Our target was a DUF2283 domain-containing protein from Microbacterium, or possibly one domain of it. The site was a patch of beta strands bordered by loops, and the binder was a nanobody. None of these binders was made or tested, so every structure and every effect on binding is a prediction.

The target sequence: MRLTYDPEVDAAYMMLVDAIAPGQARHQVEVPHNDGIAGQFILDFTEEGKLLGLEILFASDTLPASVLAAAEPLQ

The starting nanobody: EVQLVESGGGLVQPGGSLTLSCAASGFTFSSYILAWYRQAPGKKRELVALITTKGNTHYMKSVKGRFTISRDNAKNSVYLQMNSLRAEDTAVYYCAAILPFLRIDYWGQGTLVTVSS

Co-folded model of the target and the binder:
Amino acid sequence: MRLTYDPEVDAAYMMLVDAIAPGQARHQVEVPHNDGIAGQFILDFTEEGKLLGLEILFASDTLPASVLAAAEPLQ
Amino acid sequence: EVQLVESGGGLVQPGGSLTLSCAASGFTFSSYILAWYRQAPGKKRELVALITTKGNTHYMKSVKGRFTISRDNAKNSVYLQMNSLRAEDTAVYYCAAILPFLRIDYWGQGTLVTVSS
């Protein structure tokens, strides 16, 4: 499992697998509205329904600073 | 050709209001998360607001309650209503379209908002 963070977009990705090929994520589930939480969370699944990872927007307002500091750069 | 064109920027006094618009063409608008980013001189770009394909909205802390993002998929447009403007809101505002895996495929050229007495 790997966490990446792109500060230019303020987006983090928690990857359950080592790599995701283009087109491998076939289904996305947006977490419903959350009044008390700034972040937008999206779950990515394969066509077969296997979870690949978690997209987090507004990551700097959503993840603890220590978690963001330990995240890998998104390159 | 894919285009995002921002409009509605200008000079406004503190406490004032402004509506930004972003007109999109050349792609399937309803399939994208739309976002507004801003960049003030000498500062890094920051995410201001986003609206998902399902209409859920999220805001940075300093603008929540003052700004409202909306989209009109029939007009291929996203809007940012900015109320109670403050000097720190002065920036170039950019419209962006975000694909799965948080890729920004398309940026607009930006529209300048200046909040000054």

I numbered each chain sequentially, without an antibody scheme. The target's strands presented hydrophobic A11, Y13 and L57 alongside polar Q28, E30, Q40 and E55, and its loops added V9, I20, H33 and F58. The nanobody met this surface with CDR2, CDR3 and part of its framework. Each variant was built on the best so far, which I call the working design.

## Design 1: L50Y and I104E

In the binder's CDR2, L50 lay against target Q40, L57 and F58, while I104 in CDR3 touched target V9. This pair of substitutions was predicted to underperform the start by a wide margin. No reliable pose emerged. Tyrosine may have been too bulky, or glutamate unwelcome beside valine, but I couldn't separate the two.

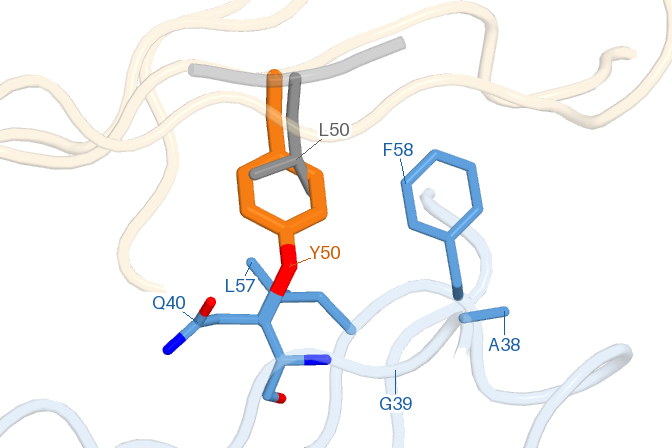
L50Y near target Q40, L57 and F58, with the old side chain gray, the new one orange and target residues blue. Throughout, dashed lines are the polar contacts of just the one model drawn; the description keeps to bonds found in a majority of the models.

## Design 2: T52N

T52, in CDR2, hydrogen-bonded to target E30 and touched both E30 and Q40. The T52N variant's predicted affinity increased, and it became the working design. Asparagine kept both neighbors but bonded to Q40 instead, while binder T53 settled against E30. Its longer amide may have suited this arrangement of polar groups.

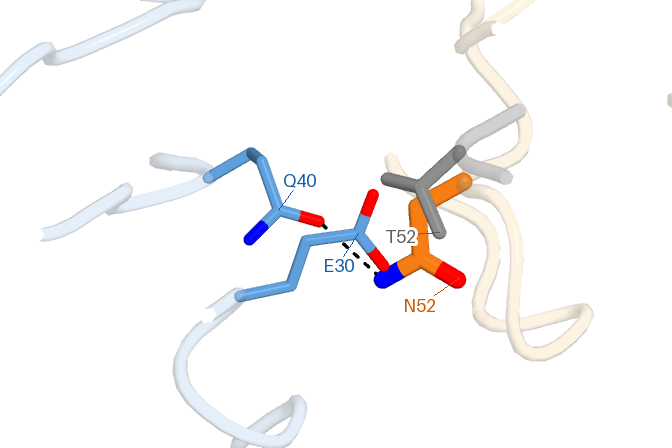
T52N with target E30 and Q40.

## Design 3: T53F and L99Y

Next door, binder T53 hydrogen-bonded to target E30 through both side chain and backbone. L99, in CDR3, only grazed target E55. If I had to sum up the prediction in two words, they'd be much worse. The binder could not be placed confidently. Losing threonine's hydroxyl was one plausible cause, and the added tyrosine another.

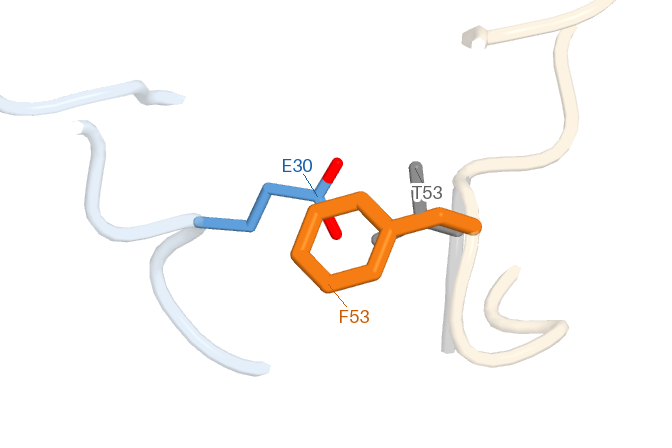
T53F laid onto the earlier pose, beside target E30.

## Design 4: F101S

F101, in CDR3, nestled among target Y13, I20, A25 and D44, with its backbone bonded to E55. Against the target, the F101S form was predicted to perform far worse than the working design. It had no dependable pose, suggesting that this version of the interface relied on the ring's broad contact.

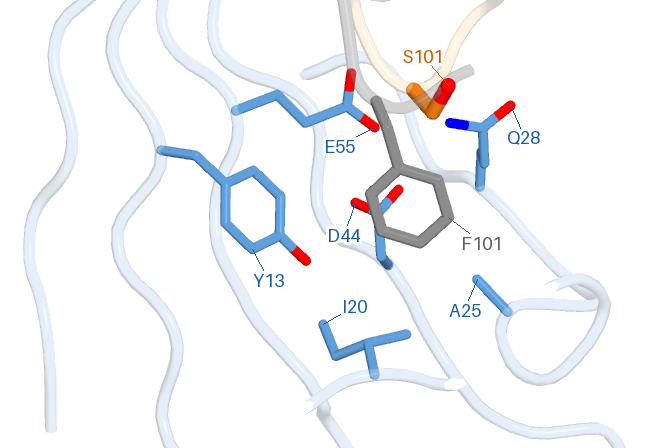
F101S laid onto the earlier pose, among target Y13, I20, A25 and D44.

## Design 5: R103A

R103, also in CDR3, had no lasting contact with the target. The model returned essentially unaltered binding for R103A, and the substitution wasn't kept. Alanine found no partner either, so there was probably little to lose or gain.

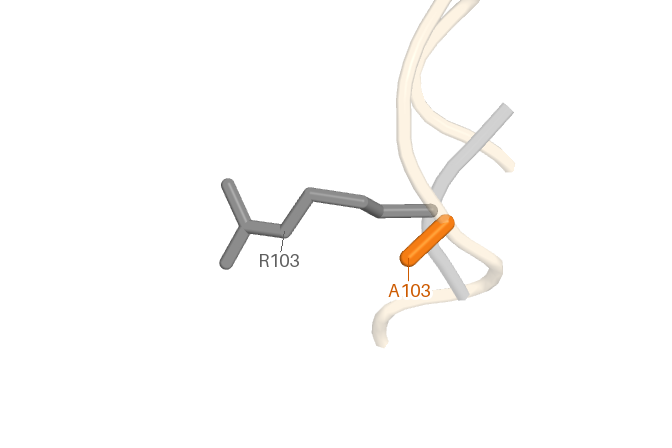
R103A, with no target residue close enough to draw.

## Design 6: N52H and P100H

Binder N52 sat against target E30 and bonded to Q40, while P100 in CDR3 touched target Q28. In the predicted standings, the double histidine substitution fell far behind the working design. No convincing pose was found. Either ring might have crowded the interface, or losing proline might have changed the loop's shape.

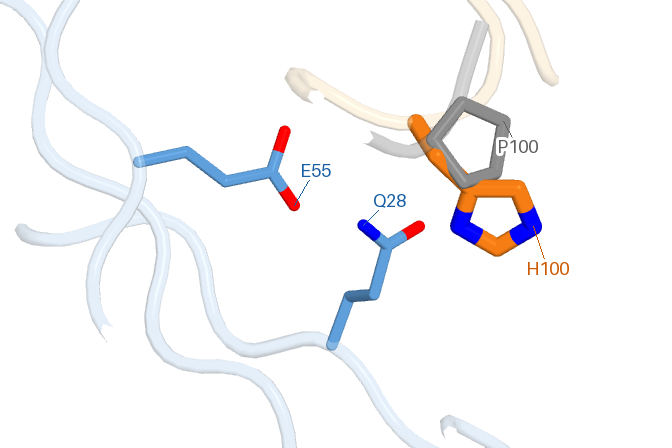
P100H laid onto the earlier pose, near target Q28 and E55.

## Design 7: T53L, P100S and L102D

Binder T53 bonded to target E30, and binder P100 met target Q28. L102, in CDR3, rested on target A11, E55 and L57. This variant's computed affinity decreased sharply, and its pose was uncertain. Aspartate near E55 could have caused repulsion, and leucine lacked threonine's hydroxyl, but no single cause was isolated.

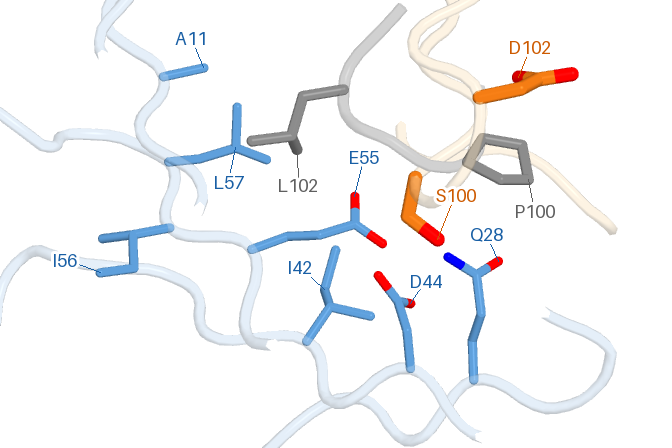
L102D and P100S laid onto the earlier pose, near target A11, Q28, E55 and L57.

## Design 8: H58N, F101S and D105V

H58, in CDR2, touched target H33 and F58 and hydrogen-bonded to Q40 and the backbone of A38 and G39. In CDR3, F101 still lay by target Y13 and I20, while D105 had no regular partner. In a word, the prediction was better, and all three substitutions entered the working design.

Binder N58 bonded to target H33 and the A38 backbone, and stayed against F58. Binder S101 touched target Q28, and binder V105 reached target V9, a natural hydrophobic pairing. Remember that F101S alone had fared very badly. Its companions apparently changed what the interface depended on, though I couldn't credit either individually.

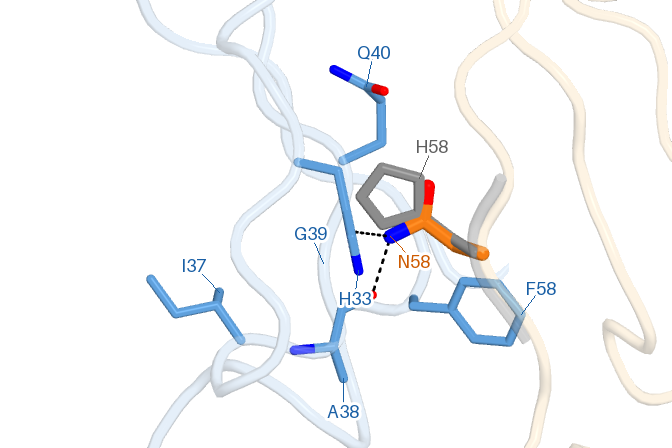
H58N with target H33, A38, G39, Q40 and F58.

## Design 9: K54R and V105Y

K54, in CDR2, just brushed target E30, and binder V105 lay on target V9. This form was expected to perform far worse against the target than the working design. Arginine still only brushed E30. Tyrosine kept V9 and added a hydrogen bond to target E55, and binder W107 also reached V9. These contacts didn't explain the decline.

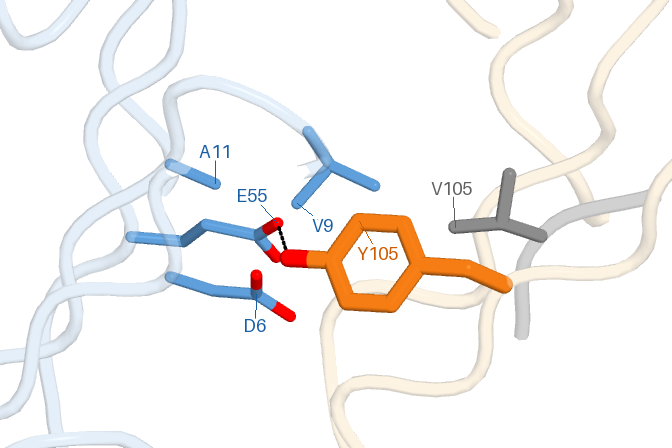
V105Y with target D6, V9, A11 and E55.

## Design 10: P100L

By now, binder P100 rested on target I42. For P100L, the model indicated impaired binding, so the working design stood. Leucine reached target A11, Y13 and E55, but the pose shifted. New hydrogen bonds formed in CDR2, while binder I33, L50 and N52 lost packing against target L57, Q40 and E30, respectively. In this setting, accommodating leucine may have cost more than it returned.

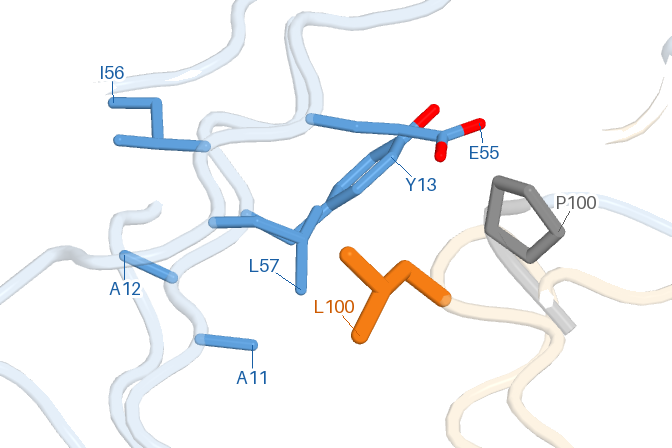
P100L near target A11, Y13 and E55, with the old binder laid onto the new pose.

## Design 11: I33R, K54N and Y59A

I33, in CDR1, leaned on target I42 and L57. In CDR2, K54 and Y59 made glancing contact with target E30 and F58, respectively. This set was predicted to underperform the working design badly, and gave no trustworthy pose. A charged arginine against hydrophobic residues was my main suspect, though the other substitutions could have contributed.

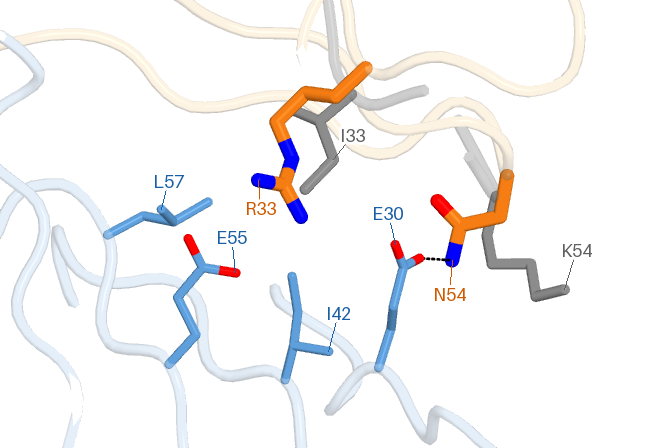
I33R and K54N with target E30, I42, E55 and L57.

## Design 12: L50M, S101Y and V105Y

Binder L50 touched target Q40, L57 and F58, while binder S101 and V105 met target Q28 and V9, respectively. The variant's modelled affinity dropped steeply, leaving no clear pose to inspect. V105Y had now appeared in two poor designs, and so had replacing L50, but always in company.

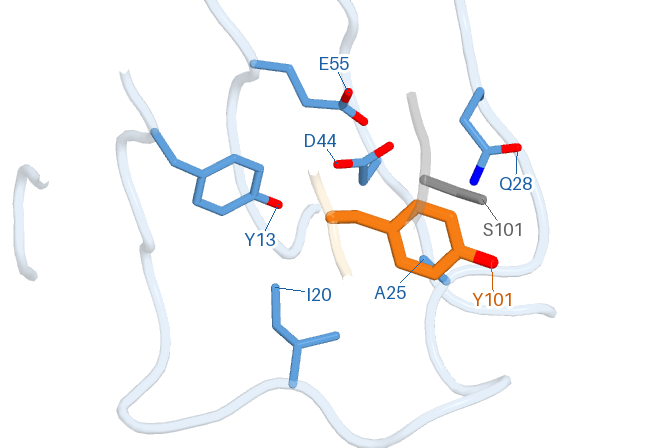
S101Y with target Y13, I20, A25 and Q28.

## Design 13: V105P

Here the only substitution was at binder V105, which sat against target V9. My one-word summary of the prediction would be worse. Proline made no stable contact with the target, although binder P100 picked up target Q28. Valine's hydrophobic contact probably mattered, and proline may also have constrained the backbone unfavorably.

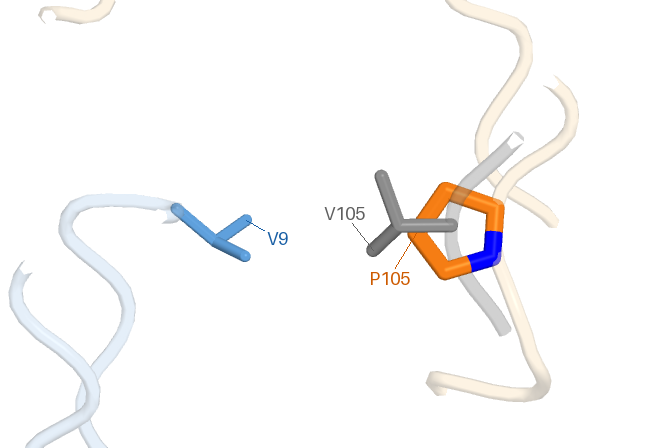
V105P beside target V9.

## Design 14: T53V, Y59F and R103K

Binder T53 bonded to target E30, binder Y59 skimmed target F58, and binder R103 now lay against target Y13 and L74. In the model, this form performed far worse than the working design, and its placement was unresolved. Valine is about threonine's size but lacks its hydroxyl, so a lost hydrogen bond was one possible explanation.

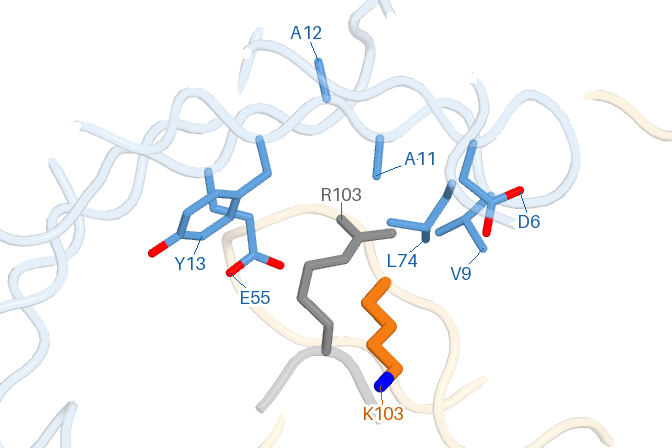
R103K laid onto the earlier pose, near target Y13, E55 and L74.

## Design 15: N52T

Binder N52 touched target E30 and bonded to Q40, and this substitution restored the starting threonine. The model's output was improved binding, making this the working design. T52 bonded to E30, as did binder N56 and the backbone of binder K54, while binder T53 lost some of its hold there. The preference in design 2 had reversed, presumably because the substitutions from design 8 had changed how CDR2 sat.

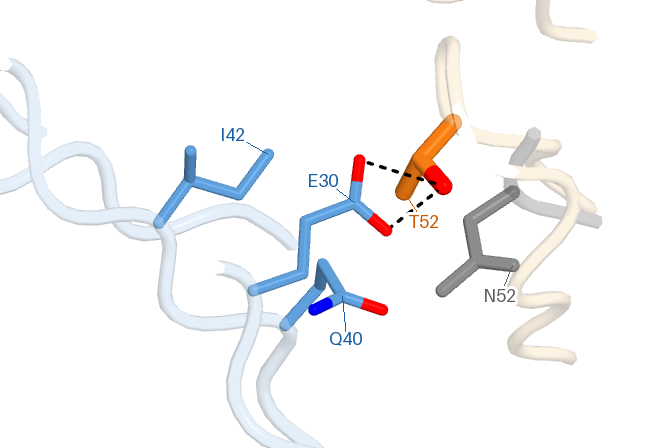
N52T with target E30, Q40 and I42.

## Design 16: P100L and R103G

In CDR3, P100 now touched target E55, and R103 touched target L74. The pair was predicted to outperform the working design and was carried forward. Leucine spread across target A11, Y13, E55 and L57, while glycine hardly reached L74 and Q75. P100L alone had lost ground earlier. Glycine's flexibility, the restored T52, or both may have let the leucine fit.

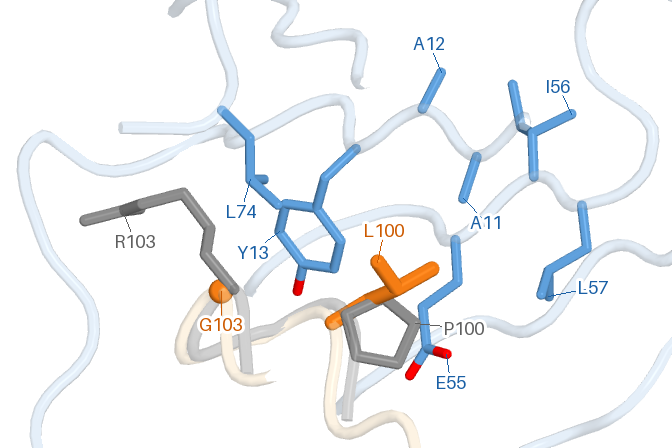
P100L and R103G with target A11, Y13, E55, L57 and L74.

## What the predictions favored

Design 16 was the best overall, with a confidently modelled interface and far better predicted binding than the start. It carried H58N, P100L, F101S, R103G and D105V.

Its sequence: EVQLVESGGGLVQPGGSLTLSCAASGFTFSSYILAWYRQAPGKKRELVALITTKGNTNYMKSVKGRFTISRDNAKNSVYLQMNSLRAEDTAVYYCAAILLSLGIVYWGQGTLVTVSS

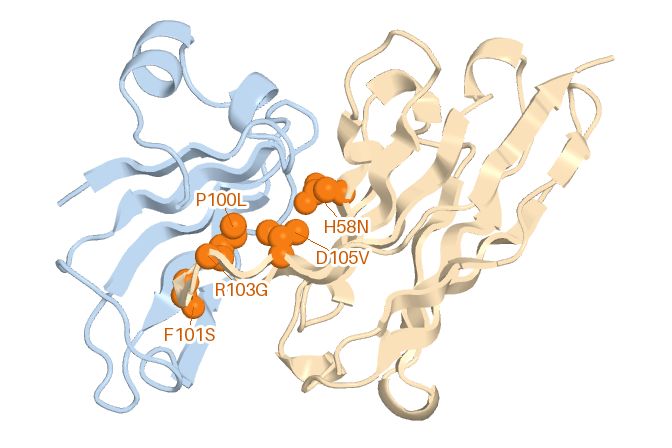
The whole final complex, with the target pale blue, the binder pale orange and side chains that differ from the start as orange spheres.

So what did this target want? First, the predictions favored aliphatic side chains over its hydrophobic surface. Binder I33, L47, L50 and M60 covered target L57 and F58, and binder L100, accompanied by G103, reached target A11 and Y13. Binder I98 and V105 lay against target V9, whose backbone bonded to framework Y37.

Second, they favored compact hydrogen-bonding residues in CDR2. Binder T52 and N56 engaged target E30, binder T53 engaged target Q28, and binder N58 engaged target H33. Nearby, framework K64 formed a salt bridge with target D35. Several of these positions were never varied, so their roles rested on the modelled structure alone.

The predictions disfavored proline at binder position 105. They also went against designs that replaced L50 or T53, put tyrosine at 105, or put charge at 33, 102 or 104, although those substitutions always came with others. Above all, the preferences at binder positions 52, 100 and 101 depended on the rest of the sequence: T52, L100 and S101 were favored as parts of a combination.